Target, a DUF3253 domain-containing protein: MSSKKYTKKISDEEVRETILQMCSAAGTDSSVKPEDIAIEIYPEEWQSVLKRVRLFAKQLALTNEIEILRKGQPVDPNDFKGLIRLRVTEAFLNGDNERANLSIA

Starting nanobody (VHH), numbered sequentially along the chain: QVQLVESGGGLAKPGGSLRLSCVATGTVGLIQSAGWYRQAPGKDRELVAEIKINGKTNYADSVKGRFTISRDDAKNAVYLQMSDLKSEDTAVYYCNIRIIYFIGDPTIAEDYWGQGTRVTVSS

Computed backbone of the complex, before any changes:
Amino acid sequence: MSSKKYTKKISDEEVRETILQMCSAAGTDSSVKPEDIAIEIYPEEWQSVLKRVRLFAKQLALTNEIEILRKGQPVDPNDFKGLIRLRVTEAFLNGDNERANLSIA
Amino acid sequence: QVQLVESGGGLAKPGGSLRLSCVATGTVGLIQSAGWYRQAPGKDRELVAEIKINGKTNYADSVKGRFTISRDDAKNAVYLQMSDLKSEDTAVYYCNIRIIYFIGDPTIAEDYWGQGTRVTVSS
Repeated sequence: MSSKKYTKKISDEEVRETILQMCSAAGTDSSVKPEDIAIEIYPEEWQSVLKRVRLFAKQLALTNEIEILRKGQPVDPNDFKGLIRLRVTEAFLNGDNERANLSIA
Repeated sequence: QVQLVESGGGLAKPGGSLRLSCVATGTVGLIQSAGWYRQAPGKDRELVAEIKINGKTNYADSVKGRFTISRDDAKNAVYLQMSDLKSEDTAVYYCNIRIIYFIGDPTIAEDYWGQGTRVTVSS
């Protein structure tokens, strides 16, 4: 029986959360490989989620939660190819996200 | 919906210790940061300690070296270990947890507050 027929259901939220968790743990002085994130999410068939990891990394970079790096240099999230790494931004770590529910009173 | 359950407050003598706990229940997303605030009678609410998703901490000058904040993401919990307590630490302590949700594009942060737990330090 092949495991291919029983695909693990992995939500988009889980992928985005794992990217941010792993990049935050690495900090602004380090970076994370997309492959390592995919392995964390689905170690048995991590290749099956790698494309989604790269897609959501692009999304998070466009909203400045992370940066996409090639050879240690930030690149355009709309125009990158090849081997990349991901790094959390100071903006995300400092809580510079869109404000919601700050007036919970 | 997220609710915070605070515990660990109470009465202490000067020089004593207390450990405050704050546990988030419900649909808990990614905890971006968490902290403890306090409000003494007749005073404004002030930040006591804060811990970010990467483990970096920030403390009020008045508690540095005496208080330690920590978080346990597996339990969605935040703790404040208070040591060498002083009478001026008497206050109601409030837990705050900032949670990230992926609602469309962009991400949204929501702040949740506990109901408060009283700490009284007296001879």

All structures and outcomes here came from computational prediction, and none was measured.

The first step, L30N, gave a variant predicted to bind more weakly than the starting design. In CDR1 of the binder, Leu30 had rested against Leu20 and Gln21 on a target helix. Asparagine is about the same size but polar, so the change probably spoiled a small hydrophobic contact. The variant could not be placed reliably on the target, and the starting design remained the current lead.

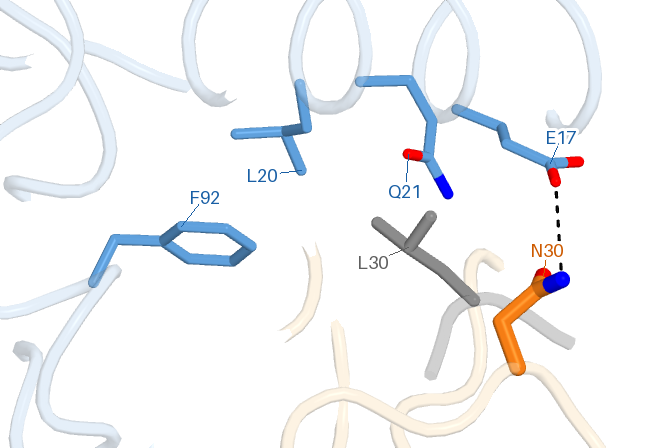
L30N near target Glu17, Leu20, Gln21 and Phe92, with the old side chain in gray, the new one in orange and target residues in blue. Here and below, any dashes link polar atoms that lie close in one sampled model; the discussion ignores those that don't recur across predictions.

When Q32R+I108N+E110Q was introduced into the current lead, predicted binding declined. Binder Gln32 had lain against target Phe92, hydrogen bonding to its backbone and to Asn97, whereas Ile108 and Glu110 in CDR3 had no stable partners. A long, charged arginine may have been unable to reproduce the amide's bonds. With three changes together and no dependable pose, however, the cause stayed open.

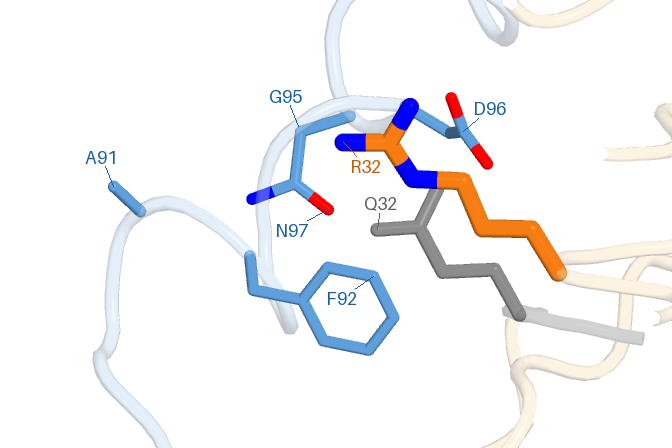
Q32R beside target Phe92, Gly95, Asp96 and Asn97.

The computed binding call for L30Y was a loss. The binder again had no well-defined position, leaving nothing to compare with the leucine's contacts to target Leu20 and Gln21. Both a small polar amide and a large aromatic ring had now fared worse here, which suggested that the site preferred an aliphatic side chain of moderate size. Leu30 stayed.

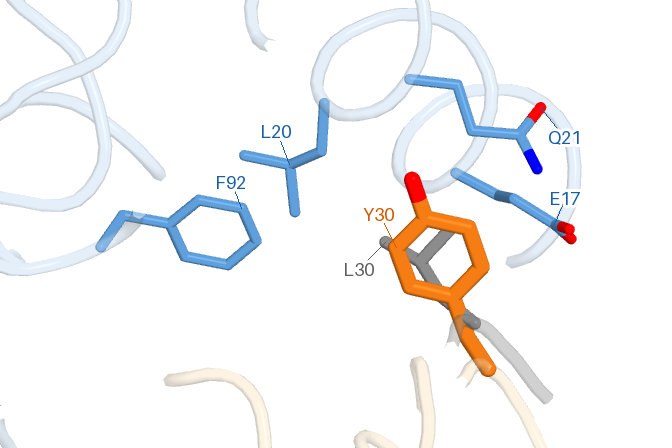
L30Y among target Glu17, Leu20, Gln21 and Phe92.

The next step was D105L; the binder was expected to engage the target about as before. Asp105 in CDR3 had made no lasting contact, while the leucine reached target Gln59. Binder Arg98 and Asp111 also came up against target Arg99, which put the two arginines close together. The added packing may have been offset by that repulsion, or may simply have been worth little. The change was not kept.

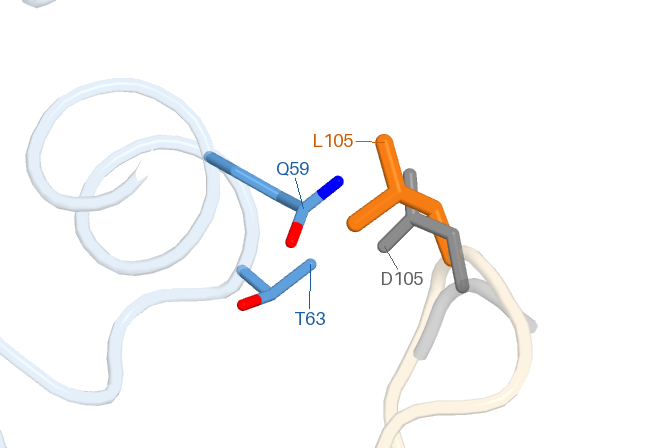
D105L with target Gln59 and Thr63.

Assessed for binding, the F102Y variant was predicted to hold the target about as strongly as the current lead. Phe102 in CDR3 had covered target Arg16, Glu17 and Leu20 along one helix. With the added hydroxyl, the binder shifted and the ring had no consistent contact. The contacts did not explain why giving up that packing cost so little, and the phenylalanine was retained.

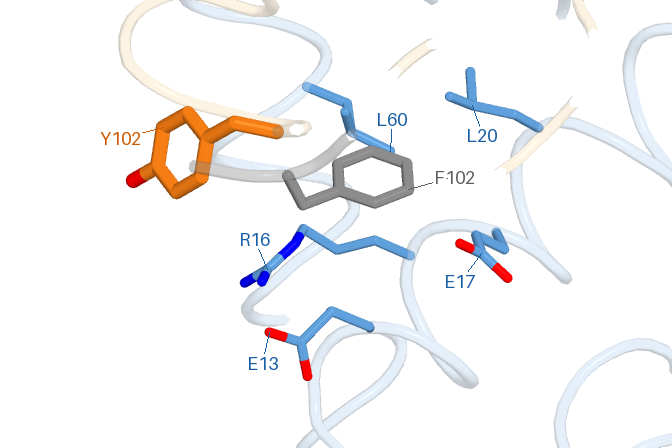
F102Y with target Glu13, Arg16, Glu17, Leu20 and Leu60.

The I100K variant was expected to show weaker binding than the current lead. Binder Ile100 had only grazed target Phe92 and Asn97, yet with lysine there the complex had no reliable arrangement. A charge beside the target's aromatic ring could have been costly to shield from water, even at a position with so little direct contact. The change was dropped.

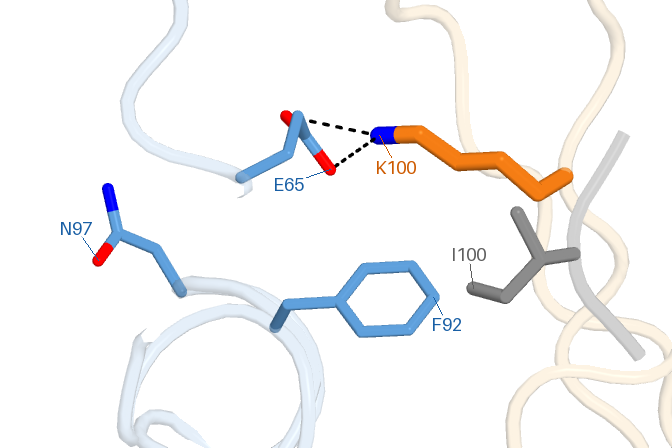
I100K near target Glu65, Phe92 and Asn97.

With Q32I+I53Y+I100Y introduced, modelled binding declined sharply, and no trustworthy pose emerged. All three binder positions had bordered target Phe92: Gln32 bonded to its backbone, Ile53 in CDR2 sat against it and Ser24, and Ile100 brushed it. Isoleucine at 32 could not supply side-chain hydrogen bonds, and two tyrosines may have crowded the ring. The large loss could not be assigned to any one change.

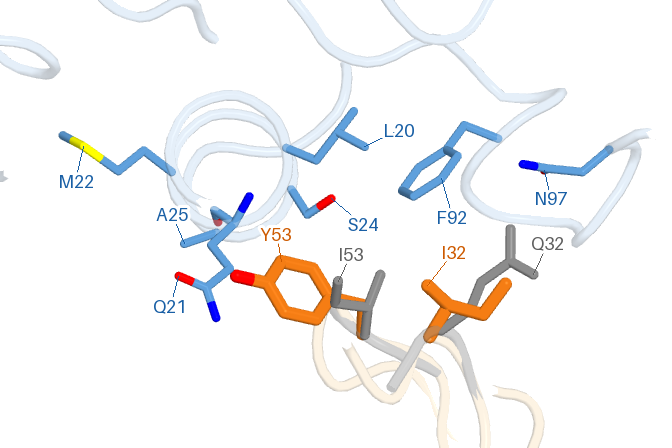
I53Y and Q32I, with the variant laid onto the earlier design's pose, near target Leu20, Ser24, Phe92 and Asn97.

For K52Y, the predicted binding call was a loss. Lys52 in CDR2 had been in marginal contact with target Leu93 and Asn94. A rigid ring might have fitted this edge less easily than a flexible lysine, but the variant's placement was too uncertain to show a cause. The starting design was still the current lead.

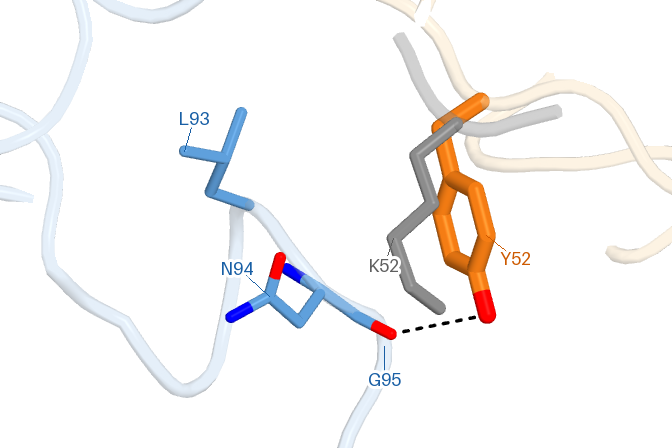
K52Y beside target Leu93, Asn94 and Gly95.

The following step was P106R; the binder was now predicted to bind the target far more readily. Pro106 in CDR3 had hardly reached target Thr63, whereas arginine formed a salt bridge with Glu98 in a target loop. Elsewhere, binder Ile100 settled onto target Phe92 and the backbone of Gly104 hydrogen bonded to target Arg16, although binder Arg98 also drew near the like charge of target Arg99. The new charge pair was a plausible source of the gain, and removing proline's backbone constraint may have helped the rest of the loop to seat. This variant became the current lead.

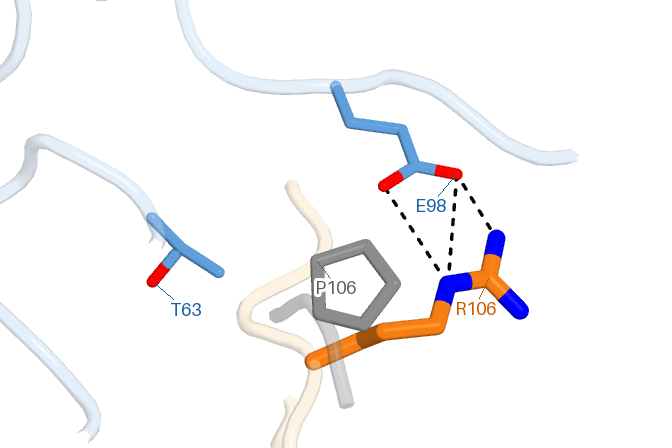
P106R with target Thr63 and Glu98.

In the computed assessment, G104E bound about as strongly as the current lead. The hydrogen bond from binder position 104 to target Arg16 survived, consistent with its being made by the backbone. The new carboxylate found no partner, and neighboring Asp105 lost its contact with target Gln59 at no evident cost. The change was not carried forward.

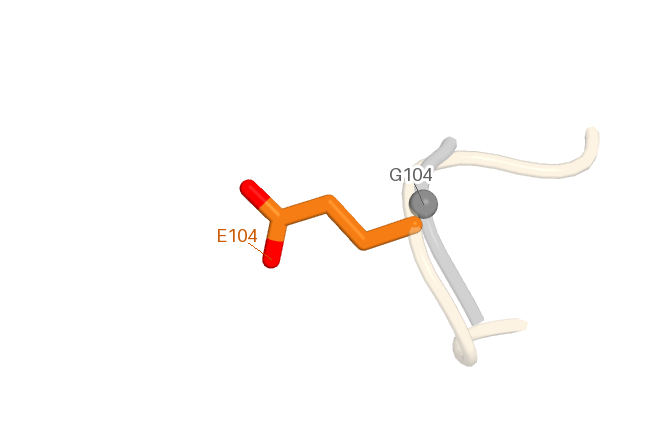
G104E, with no target residue close enough to be drawn.

The R98Y variant was predicted to show far weaker binding than the current lead. Binder Arg98, despite lying near target Arg99, had hydrogen bonded to the backbone of target Gly95. Tyrosine removed the like-charge pairing and lay against both residues, but lost that bond. Binder Gln32 also traded its bond to target Asn97 for one to the Leu93 backbone, while Phe102 came off target Glu17 and Ile108 off target Glu98. The arginine seemed to support the wider fit in a way that outweighed any repulsion, and it stayed.

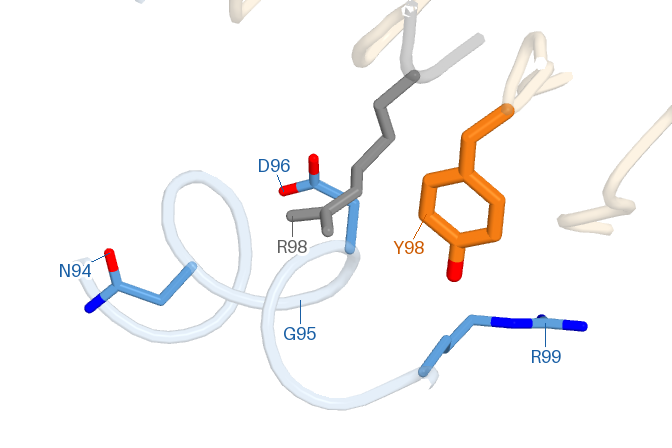
R98Y near target Asn94, Gly95, Asp96 and Arg99.

When Y101R+I108L+Y112W went into the current lead, predicted binding improved. Binder position 101 had no steady partner as either tyrosine or arginine. Leu108 lay against target Glu98 and Ala100 just as isoleucine had, and Trp112 lightly touched target Ser103 and Ile104, which tyrosine had not engaged. Binder Asp105 lost its contact with target Gln59. A better-fitting leucine or the larger ring's reach could have helped, but these modest differences did not clearly explain the gain. All three changes were carried forward together with P106R.

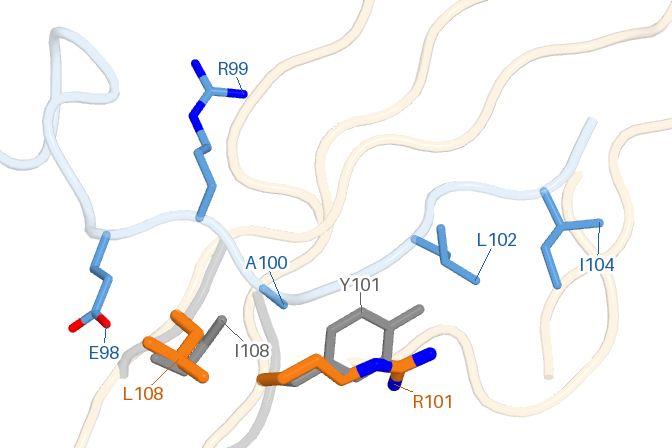
I108L and Y101R with target Glu98, Arg99, Ala100, Leu102 and Ile104.

The modelled binding call for F102Y+R106H+L108F was a large loss. Binder Phe102 had spanned target Glu13, Arg16, Glu17 and Leu20; tyrosine kept Arg16, met Leu60 and hydrogen bonded to Gln59. His106, shorter than arginine and mostly neutral, gave up the salt bridge and only skimmed target Glu98. Phe108 kept target Ala100 but also left Glu98. The bond from binder Gly104 to target Arg16 disappeared, while Arg98 gained one to the target Gly95 backbone. Since F102Y alone had been neutral, albeit in an earlier design, the loosened hold on Glu98 was the likelier explanation. The set was discarded.

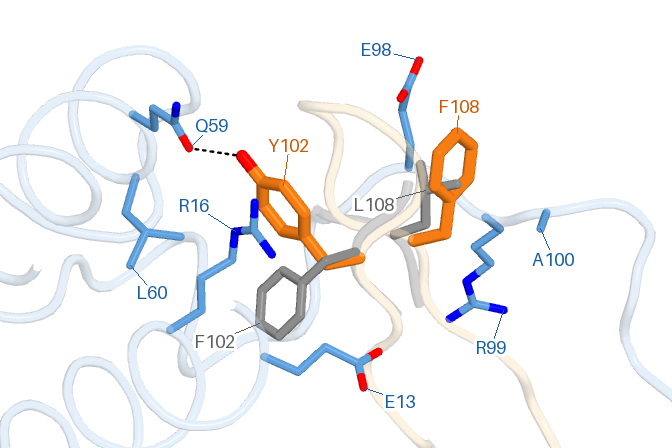
F102Y and L108F with target Arg16, Gln59, Leu60, Glu98 and Ala100.

Next came G29R+D105N+A109P; the binder was now expected to bind less readily. Arg29 in CDR1 made a salt bridge with target Glu17, and Asn105 hydrogen bonded to target Gln59, both replacing faint contacts. Binder Ala109, however, had paired its backbone with those of target Glu98 and Ala100, and proline, which has no amide hydrogen, lost that pairing. The pose shifted, bringing binder Ser33, Asn96 and Trp113 to target Arg99 while separating Gln32 from target Asn97, and Arg106 and Leu108 from target Glu98. Broken backbone pairing probably outweighed the new polar contacts, though the proline was not tried alone. None of the changes was kept.

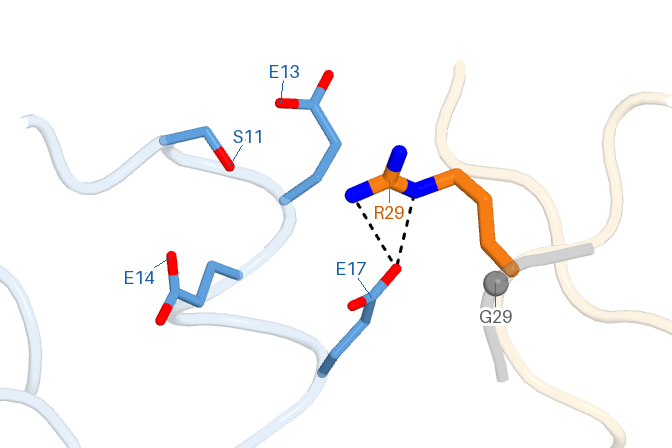
G29R near target Ser11, Glu13, Glu14 and Glu17.

On assessment, T107I+E110L+D111W was predicted to bind far less strongly than the current lead. Binder Ile107 kept threonine's contact with target Glu65. Glu110 had rested on target Ala100, but leucine merely brushed Leu102, and Trp111 lay against target Asn101 in place of the aspartate's salt bridge with Arg99. Binder Leu108 also slipped off target Glu98, while Arg98 gained a bond to the target Gly95 backbone. Removing two acidic side chains near a target arginine plausibly did the damage, but this step could not separate the contributions.

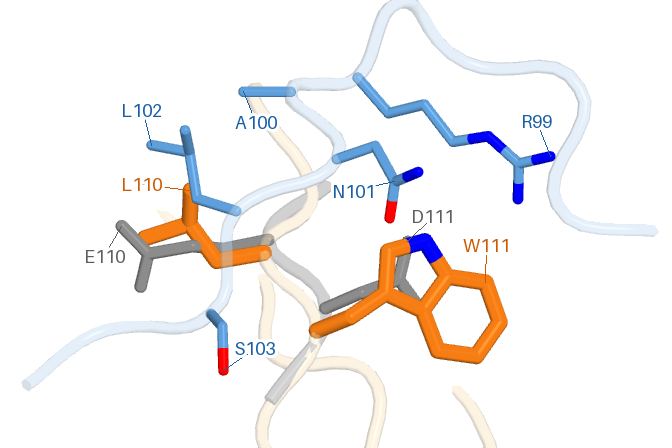
D111W and E110L along target Arg99, Ala100, Asn101, Leu102 and Ser103.

The T107V variant was expected to show binding on par with the current lead. Valine, similar to threonine in shape but without the hydroxyl, still sat against target Glu65, and binder Leu30 picked up contact with target Gln21. The hydroxyl therefore seemed dispensable in this design, which also pointed toward positions 110 and 111 as the source of the preceding loss. Thr107 was left in place.

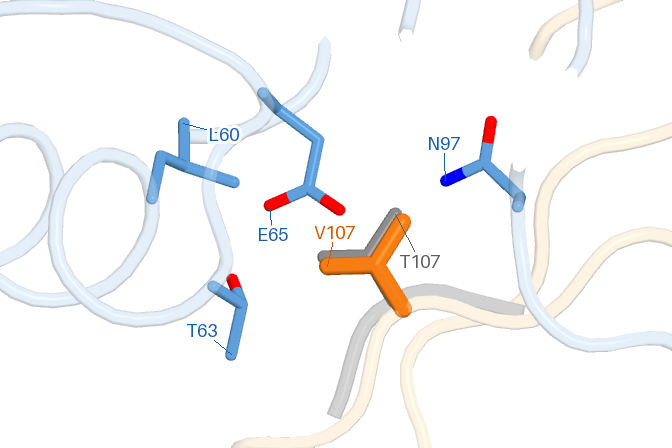
T107V among target Leu60, Thr63, Glu65 and Asn97.

When D111Y was introduced, computed binding declined. The binder's tyrosine lay against target Arg99 and Leu102 and made a backbone-to-backbone hydrogen bond with Ser103, and binder Arg98 gained packing and a hydrogen bond at target Gly95. These additions apparently did not repay the loss of the salt bridge from Asp111 to target Arg99. Both variants with an aromatic residue at 111 had lost that bridge and fared worse, supporting a preference for negative charge there. The change was dropped.

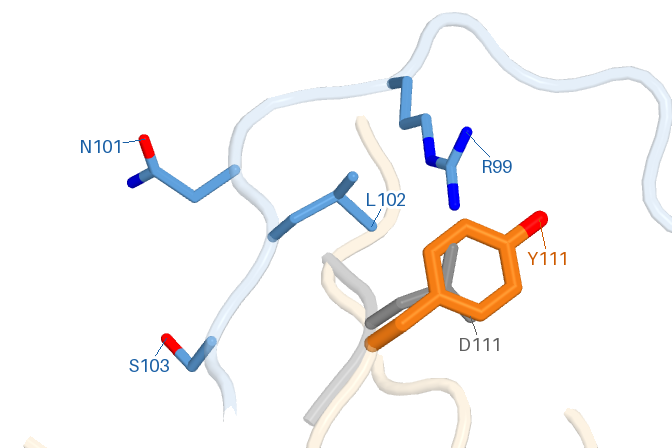
D111Y with target Arg99, Asn101, Leu102 and Ser103.

The best design overall carried Y101R+P106R+I108L+Y112W. Its interface was modelled with confidence, and it was predicted to bind far better than the starting nanobody.

Final sequence: QVQLVESGGGLAKPGGSLRLSCVATGTVGLIQSAGWYRQAPGKDRELVAEIKINGKTNYADSVKGRFTISRDDAKNAVYLQMSDLKSEDTAVYYCNIRIIRFIGDRTLAEDWWGQGTRVTVSS

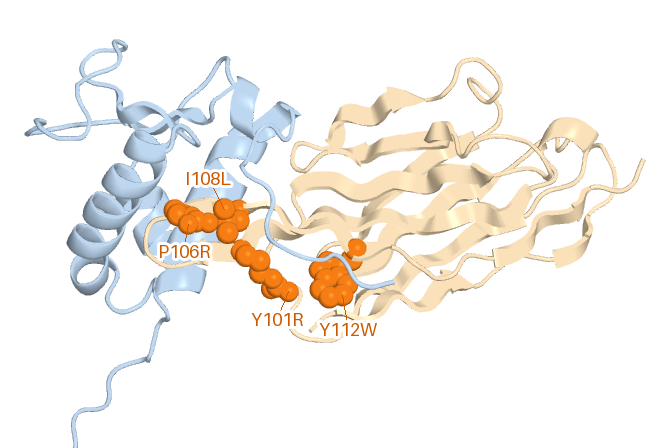
The whole final complex, with the target in pale blue, the binder in pale orange and the side chains that differ from the start as orange spheres.

The predictions favored a binder whose CDR3 matched the target's Glu98 to Ala100 loop in both charge and backbone geometry. That meant arginine at 106 for target Glu98, the only single change to give a large gain, and aspartate at 111 for target Arg99. Between them, Ala109 supplied backbone hydrogen bonds, flanked by an aliphatic residue at 108 and by Glu110. Leu108, Arg101 and Trp112 were favored as a group, with their separate worth unknown.

On the target's helices, the favored design set aliphatic Leu30 against Leu20, and surrounded Phe92 with Ile53, Ile100 and the hydrogen-bonding amide of Gln32. Binder Phe102 covered the helix face from Glu13 to Leu20, although tyrosine was tolerated in the starting design. Single changes at binder positions 104, 105 and 107 made little difference.

The predictions disfavored asparagine or tyrosine at binder position 30, lysine at 100, and tyrosine at 52, 98 or 111. They also went against combinations that put bulkier residues around target Phe92 or a proline in the paired backbone. New contacts generally did not make up for a lost salt bridge or backbone hydrogen bond, and binder Arg98 was better kept than exchanged for tyrosine, even beside a like charge.